# Fitting a nanobody to an Xcc1710-like domain

The site on this target, an Xcc1710-like domain-containing protein from Woeseia, poses a mixed chemical problem. A helix displays phenylalanine, methionine and alanine among several arginines, so a binder must cover nonpolar surface while leaving the nearby charges paired or in water. All structures and binding outcomes here come from computation, and none has been measured.

Target sequence: MKFTRDNHTHLSIRRIERGALTIGEETFTESIALTSDTLLRDWPELAVDQLDLNALQRLLDEKPEVIVLGTGWQHQFAPRELMFDLARRGIGLETMDTPAACRTFNILVGEGRRPAALLLID

Starting nanobody (VHH): EVQLLESGGGLVQPGGSLRLSCAASGRTSGIIRMAWFRQAPGKERELVSEIFEDGSTNYADSVKGRFTISRDNSKNTLYLQMNSLKPEDTAVYYCNALDEDRLRYSLYWGQGTLVTVSS

Predicted starting complex, target first:
């Protein structure tokens, strides 16, 4: 017989506050990216409308099925060309405000998907 | 949500031809691009061809001149005509749709159809 603990090794966003996110036991006040098992720190300030594949390369290296882009506390549009560039790689892009992105990331991880999230904190 | 169902795969000799179909159903009005991907055993999935709303198309270099993507909007069906097939074309072929709904973009996948090119 094997003991299996429920969902306790995945990174999840545990608290969402204006200007701050708590992931695991650590609180972030600057933009952060993650997968279910990796934190990606030190993101330069990025304008959502200027994002391209080069800006996302660190997430692409994680080979995600979908990128969840949290655009800050106000929803912003990602460039249309970025959407097509990701689609050519078979990668989805879902854009939403950062609180919604956090909730979406947690859901996708819980479903066994392989999301990567870039969460802008403004 | 969009559902995609591929058909037309099978066993064919080198130099032969096959026509793949992908029927799209559900909320199809938001589809802005459709594509064929393929995955050979032990390899990463790769883009084969894509077609956009305006009818423009792109092809992977390995299939240019041999494969033709097309779409029948009245039937919500994507096609891939594959001619001059080579053993290297052996793969599971996947239909893919890029959907846009009020600035949310989603990719949908079919379950795939196997193409085997062998003597």
């Amino acid at each position: 017989m094997k003991f299996t603990r429920d969902n306790h090794t995945h990174l999840s966003i545990r608290r969402i506050e204006r200007g701050a996110l708590t992931i695991g036991e650590e609180t972030f006040t600057e933009s952060i990216a993650l997968t279910s098992d990796t934190l990606l720190r030190d993101w330069p300030e990025l304008a959502v409308d200027q994002l391209d594949l080069n800006a996302l390369q660190r997430l692409l290296d994680e080979k995600p099925e979908v990128i969840v882009l949290g655009t800050g506390w106000q929803h912003q549009f990602a460039p249309r060309e970025l959407m097509f560039d990701l689609a050519r790689r078979g990668i989805g892009l879902e854009t939403m405000d950062t609180p919604a992105a956090c909730r979406t990331f947690n859901i996708l991880v819980g479903e066994g998907r392989r999301p990567a999230a870039l969460l802008l904190i403004d | 949500e969009v559902q995609l169902l591929e058909s037309g795969g099978g066993l064919v000799q080198p130099g032969g031809s096959l026509r793949l179909s992908c029927a799209a159903s559900g909320r199809t009005s938001g589809i802005i691009r459709m594509a064929w991907f393929r995955q050979a055993p032990g390899k990463e999935r790769e883009l084969v061809s894509e077609i956009f709303e305006d009818g423009s198309t792109n092809y992977a270099d390995s299939v240019k001149g041999r494969f033709t993507i097309s779409r029948d909007n009245s039937k919500n069906t994507l096609y891939l005509q594959m001619n001059s097939l080579k053993p290297e074309d052996t793969a599971v072929y996947y239909c893919n749709a890029l959907d846009e709904d009020r600035l949310r973009y989603s990719l949908y996948w079919g379950q795939g159809t196997l193409v085997t090119v062998s003597s």

Residues are numbered sequentially along each chain, without an antibody numbering scheme. At the start, all three of the binder's CDR loops meet the target helix around F84, A87 and R88, while its framework reaches target K63, R88 and G90. Each new design is made from and compared with the working design, the best so far.

## 1. R33→F

Binder R33, in CDR1, rests against target A87 and hydrogen-bonds to its backbone. With phenylalanine here, the design ranks far worse, and the edit is dropped. No reliable bound arrangement emerges. A phenyl ring cannot donate that hydrogen bond, which probably helps position the binder on the helix.

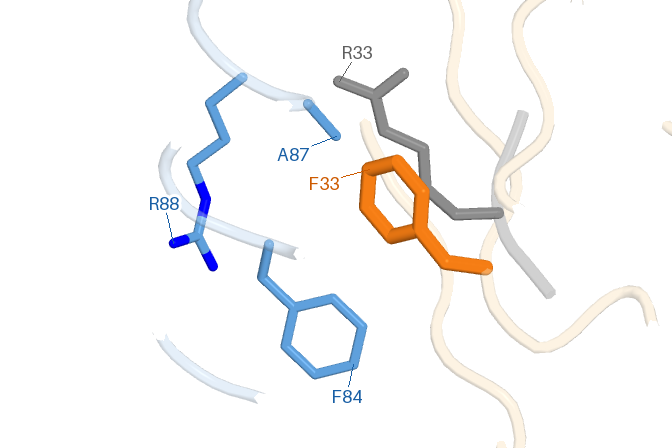
R33→F beside target F84, A87 and R88, with the old side chain gray, the new one orange and target residues blue. Each close-up shows one of several predicted models, with close polar atoms joined by dashes; some don't hold up in repeat predictions, and the text doesn't count them.

## 2. R33→F/L98→Q/Y105→L

The same edit at R33 now comes with two in CDR3, where L98 touches target F84 and A87, and Y105 touches target M83. The combination is predicted to bind far worse and is discarded. Its placement is uncertain. R33→F alone is enough for a large loss, so the CDR3 edits cannot be judged.

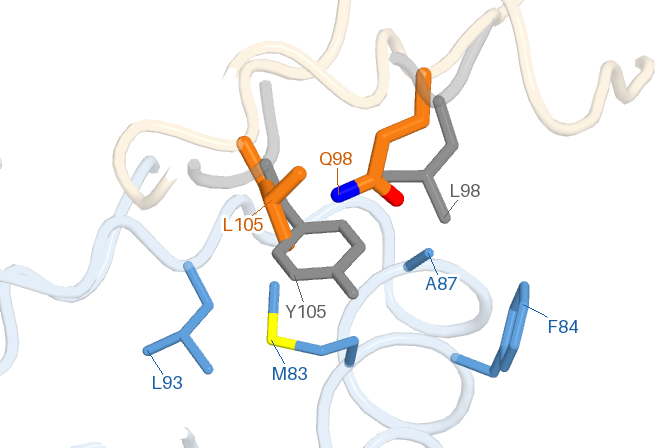
Y105→L and L98→Q laid onto the earlier design's pose, near target M83, F84, A87 and L93.

## 3. E50→D

In CDR2, E50 forms a salt bridge with target R88. Aspartate keeps the charge but is one methylene shorter. The edit is predicted to weaken binding greatly and is not kept. Without a dependable model of the complex, the reason is an inference: the carboxylate may need glutamate's reach to pair with the arginine.

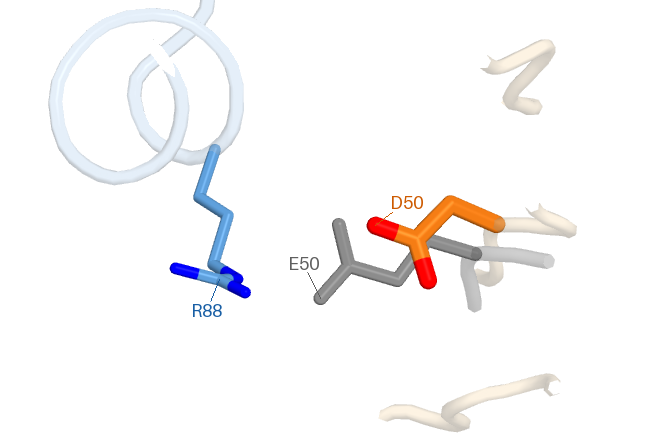
E50→D next to target R88.

## 4. L98→V/S106→D

Binder L98 covers target F84 and A87, while binder S106 only grazes target E94. This design ranks far lower, cannot be placed reliably and is set aside. Valine may be too short to cover the patch, or aspartate may repel target E94.

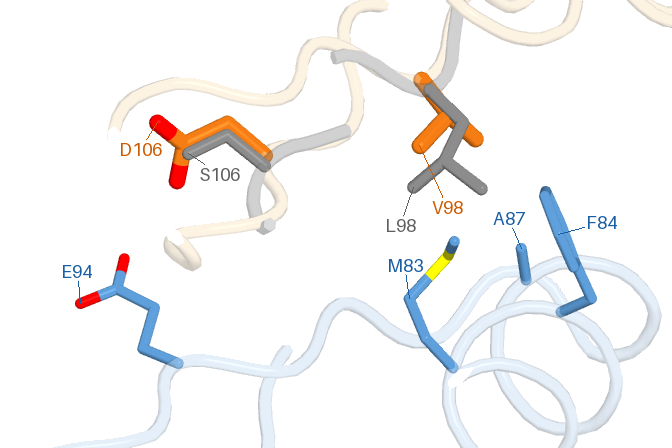
L98→V and S106→D with target M83, F84, A87 and E94.

## 5. R33→I/F52→M/L103→T

Each CDR receives an edit: R33 bonds to the backbone of target A87, F52 lies against target F84, and L103 meets target F77. Together the edits are predicted to diminish binding sharply, so the starting design stays. The new contacts are uncertain. Isoleucine, like phenylalanine, lacks R33's hydrogen-bond donors, although the other edits may also contribute.

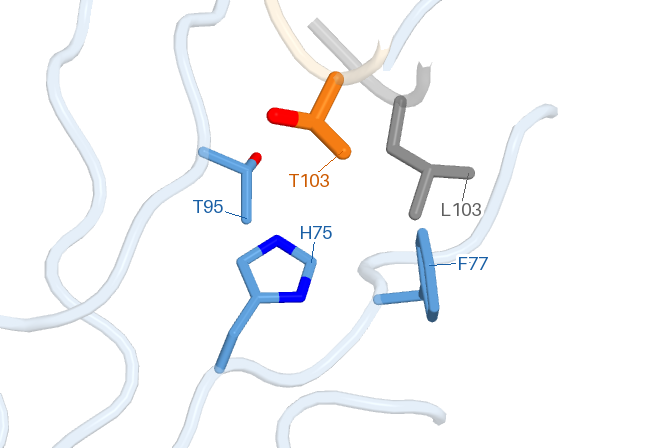
L103→T near target H75, F77 and T95.

## 6. F52→R/L107→G

Binder F52 contacts target F84, and L107 in CDR3 lies across target A87, G90, I91 and G92. The pair ranks far worse and is dropped, with no trustworthy binding geometry. Glycine removes the side chain covering the loop after the target helix, a plausible cost, but this design alone cannot separate the edits.

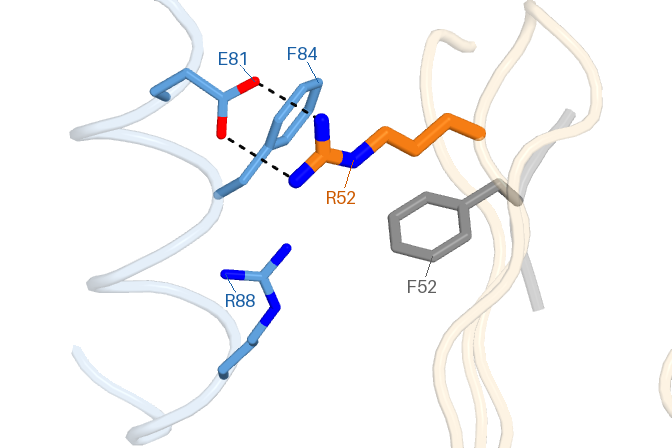
F52→R among target E81, F84 and R88.

## 7. F52→R

Here only the binder's F52, the ring beside target F84, is replaced. The result ranks better and becomes the working design.

R52 still touches target F84 and adds a salt bridge to target E81, which seems to outweigh the like charge of nearby target R88. Binder R33 also gains contact with target F84. Since design 6 differs only by L107→G, its large loss can now be traced to removing that leucine.

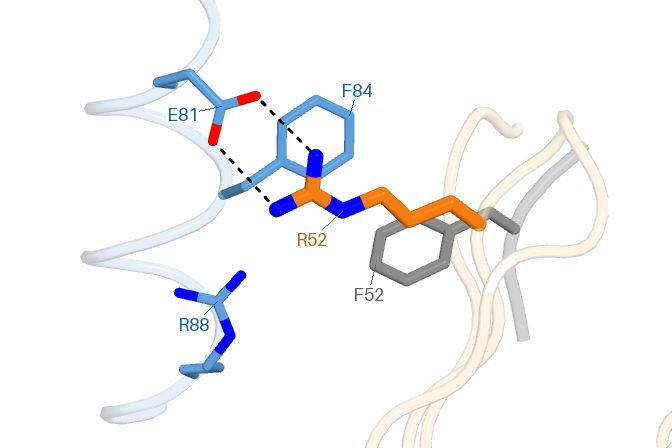
F52→R with target E81, F84 and R88.

## 8. I32→V/R104→F

I32 in CDR1 touches target F84, whereas R104 in CDR3 has no stable partner. This design is predicted to bind better, and both edits are carried forward.

V32 keeps the contact with target F84, and F104 settles against target H75 and F77. An aromatic side chain suits these rings and is the likelier source of the gain, though neither edit is tested alone.

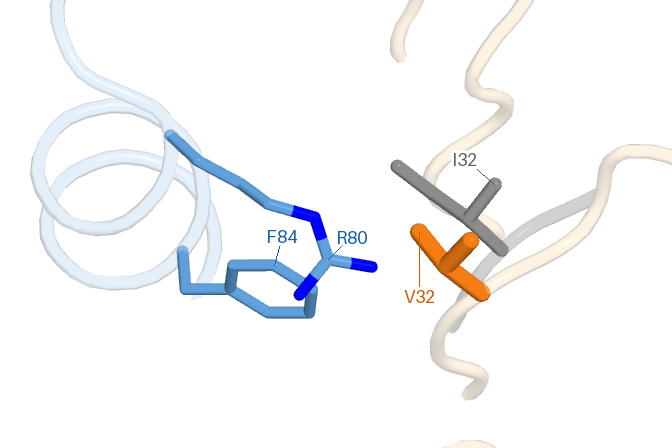
I32→V beside target R80 and F84.

## 9. V32→G/R52→I

Binder V32 and R52 both touch target F84, and R52 also pairs with target E81 while lying near target R80. The edited design ranks far lower and is discarded.

Neither new residue holds a contact. Binder E53 loses its salt bridge to target R80, binder F37 shifts from target R89 to R88, and in CDR3, R102 replaces L103 against target F77 while E100 meets target F84. Withdrawing both side chains from that part of the helix may unsettle the wider interface.

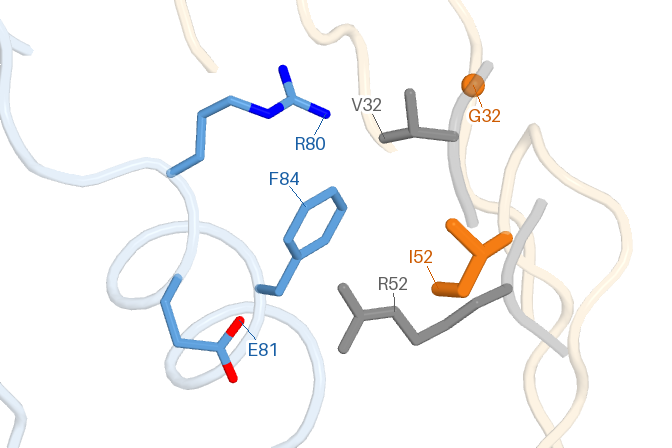
R52→I and V32→G near target R80, E81 and F84.

## 10. E100→I/Y105→D

In CDR3, E100 forms a salt bridge with target R80, and Y105 leans on target M83. The design ranks about the same, so the working design is unchanged.

I100 only brushes target R80 and M83, but D105 makes a backbone hydrogen bond to target E94 and a salt bridge with target R113. Binder F104 gains target T104 and L108, while binder L98 loses target A87 and binder L103 loses target F77. The gains and losses appear to cancel.

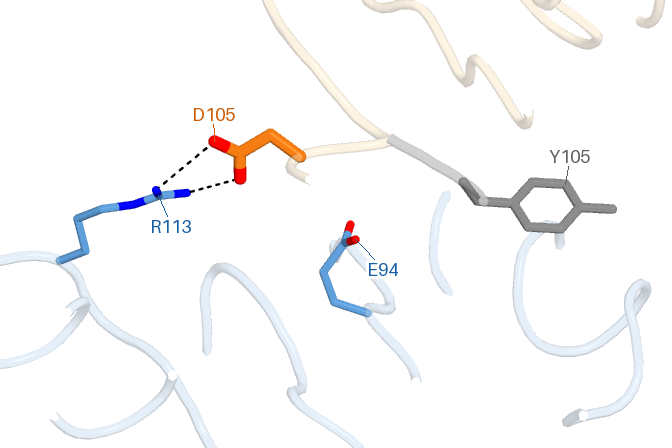
Y105→D with target E94 and R113, the old binder laid onto the new pose.

## 11. R52→I/D99→T/L103→G

Binder R52 engages target E81 and F84, close to the positive target R80. In CDR3, D99 has no lasting contact and L103 touches target F77. These edits are predicted to strengthen binding, and all three enter the working design.

The contacts do not readily explain why. I52 only skims target F84 and R88, G103 hardly reaches target F77, and T99 has no partner. Binder F37 gains target R88, but binder E100 loses its bridge to target R80. A more favorable CDR3 shape is one possibility. Because I52 is acceptable here, suspicion in design 9 shifts toward V32→G.

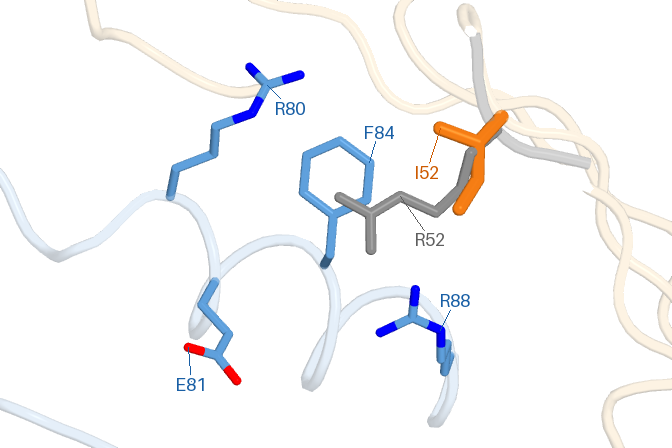
R52→I among target R80, E81, F84 and R88.

## 12. V32→E/R33→P

Both CDR1 residues touch target F84, and R33 also contacts target A87 and bonds to its backbone. The design is predicted to bind far worse and is dropped. No convincing complex results. Glutamate would bring charge beside a nonpolar ring, while proline removes the hydrogen bond and may distort the loop.

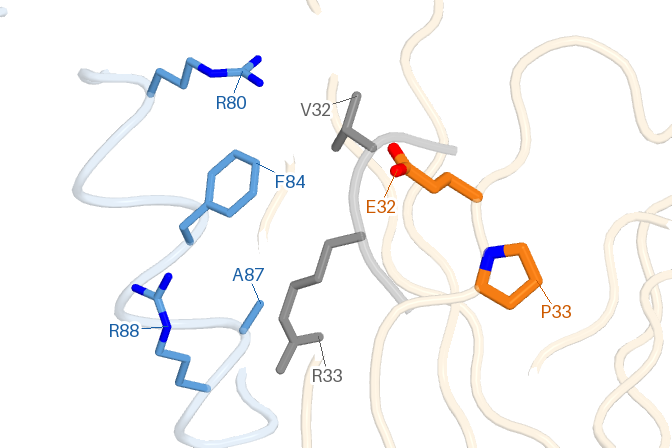
R33→P and V32→E laid onto the earlier design's pose, near target R80, F84, A87 and R88.

## 13. L98→F/F104→M/S106→N

Within CDR3, L98 covers target F84 and A87, F104 meets target H75 and F77, and S106 lightly touches target E94. This combination ranks far lower and is not kept.

F98 extends to target M83, but M104 retains only target F77, N106 has no stable contact, and binder L107 loses target G92. Crowding at position 98 or loss of the ring at 104 could be responsible.

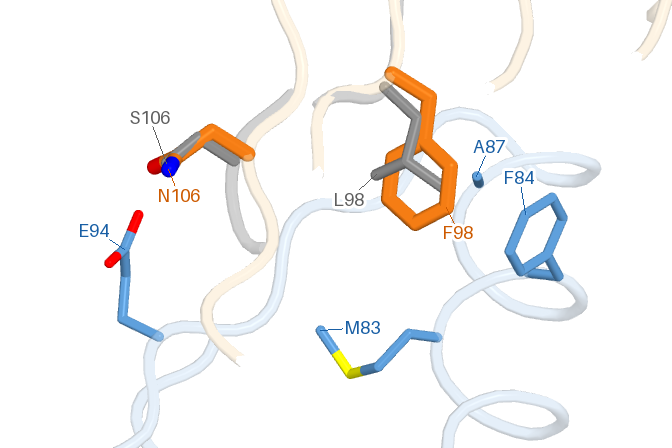
L98→F and S106→N with target M83, F84, A87 and E94.

## 14. G103→Q/Y105→R

Binder G103 makes only marginal contact with target F77. Binder Y105 now lies against target R80 and M83 and hydrogen-bonds to that arginine. The edits are predicted to diminish binding greatly, and the working design stands.

Q103 just grazes target H75, F77 and T95. R105 keeps target M83 and bonds to the backbone of target A78, but leaves target R80, which pairs with binder E100 instead. Binder F104 loses target F77. Disrupted aromatic packing, or added positive charge near target R80, may outweigh the new bonds.

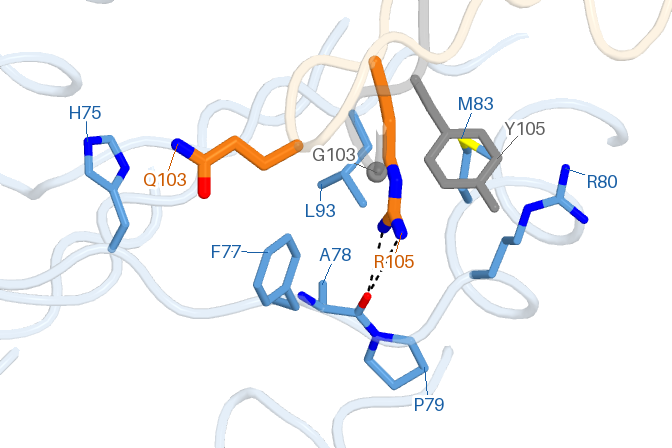
Y105→R and G103→Q with target residues including F77, A78, R80 and M83.

## 15. E50→D/L107→Y

Binder E50 pairs with target R88, and binder L107 spans target A87 and G90 through G92. The design ranks far worse and is discarded, its position on the target unresolved. E50→D causes a large loss by itself in design 3, so little can be concluded about tyrosine.

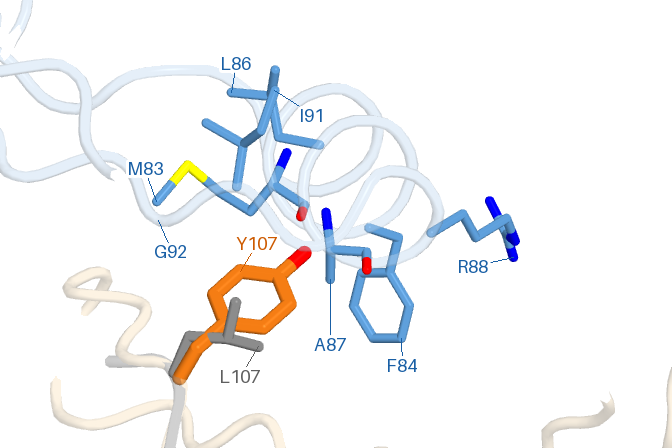
L107→Y laid onto the earlier design's pose, near target residues including A87, I91 and G92.

## 16. Y105→W/L107→F

Larger aromatics replace binder Y105, which contacts target R80 and M83, and binder L107, which covers target A87 and G90 through G92. Predicted binding is essentially unchanged, and the working design stays.

F107 covers the same residues as leucine. W105 touches target R80, M83 and F84 without tyrosine's hydrogen bond, and binder L98 loses target A87. Added nonpolar contact may offset these losses.

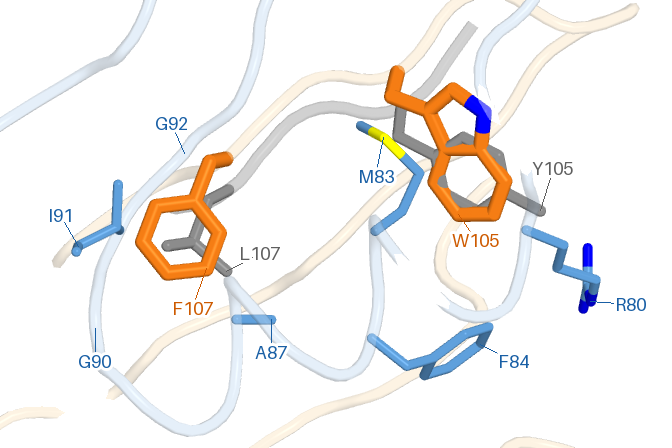
L107→F and Y105→W with target R80, M83, F84, A87 and G90 through G92.

## 17. L98→I/Y105→W

Tryptophan again replaces binder Y105 beside target R80 and M83, while binder L98, over target F84 and A87, becomes its isomer. This pair is predicted to weaken binding greatly and is dropped.

W105 makes the same contacts as in design 16, and I98 touches target M83, F84 and A87. Elsewhere, binder R33, F37 and L107 lose target F84, R89 and G90, respectively. Since tryptophan is tolerated alongside F107, isoleucine is the likelier cause: branching closer to the backbone may shift how the binder sits.

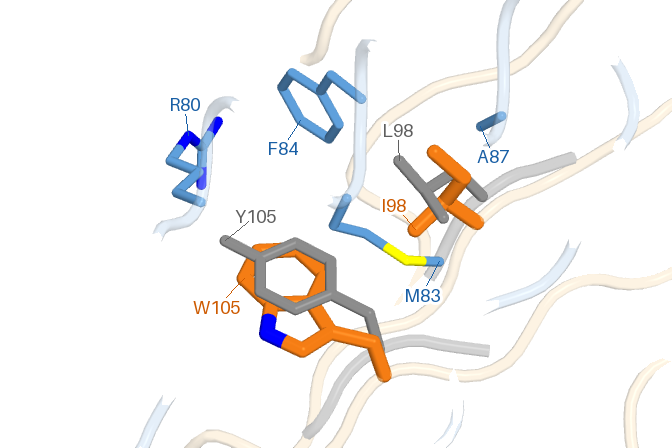
Y105→W and L98→I beside target R80, M83, F84 and A87.

## What this target wants from a binder

Design 11 is the best overall and ranks far higher than the start. Its net edits are I32→V/F52→I/D99→T/L103→G/R104→F, and its interface is predicted with confidence.

Final sequence: EVQLLESGGGLVQPGGSLRLSCAASGRTSGIVRMAWFRQAPGKERELVSEIIEDGSTNYADSVKGRFTISRDNSKNTLYLQMNSLKPEDTAVYYCNALTEDRGFYSLYWGQGTLVTVSS

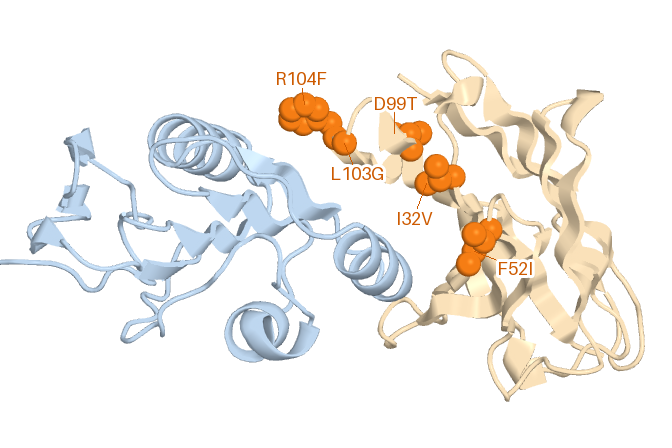
The whole final complex, with the target pale blue, the binder pale orange and side chains that differ from the start as orange spheres.

The predictions favor nonpolar cover for the target helix and its flanking loops. On the binder, that means valine or isoleucine at 32 and leucine at 98 against target F84, and a bulky hydrophobic residue at 107 over target A87 and G90 through G92. Aromatics appear to suit position 104, beside target H75 and F77, and position 105, beside target R80 and M83. Framework residues F37, L47 and W109 add contact along target R88 through G90, though no edit tests them.

Around this patch, the predictions favor polar side chains with enough reach: binder R33 for the backbone of target A87, and binder E50 for target R88. Binder E44 and E53, also untested, pair with target K63 and R80. Binder position 52 is more permissive, and its salt bridge to target E81 is dispensable in the final setting.

The clearest edits to avoid are R33→F, E50→D and L107→G. Every design that replaces L98, or puts glycine or glutamate at 32, also ranks far worse, although always with other edits present.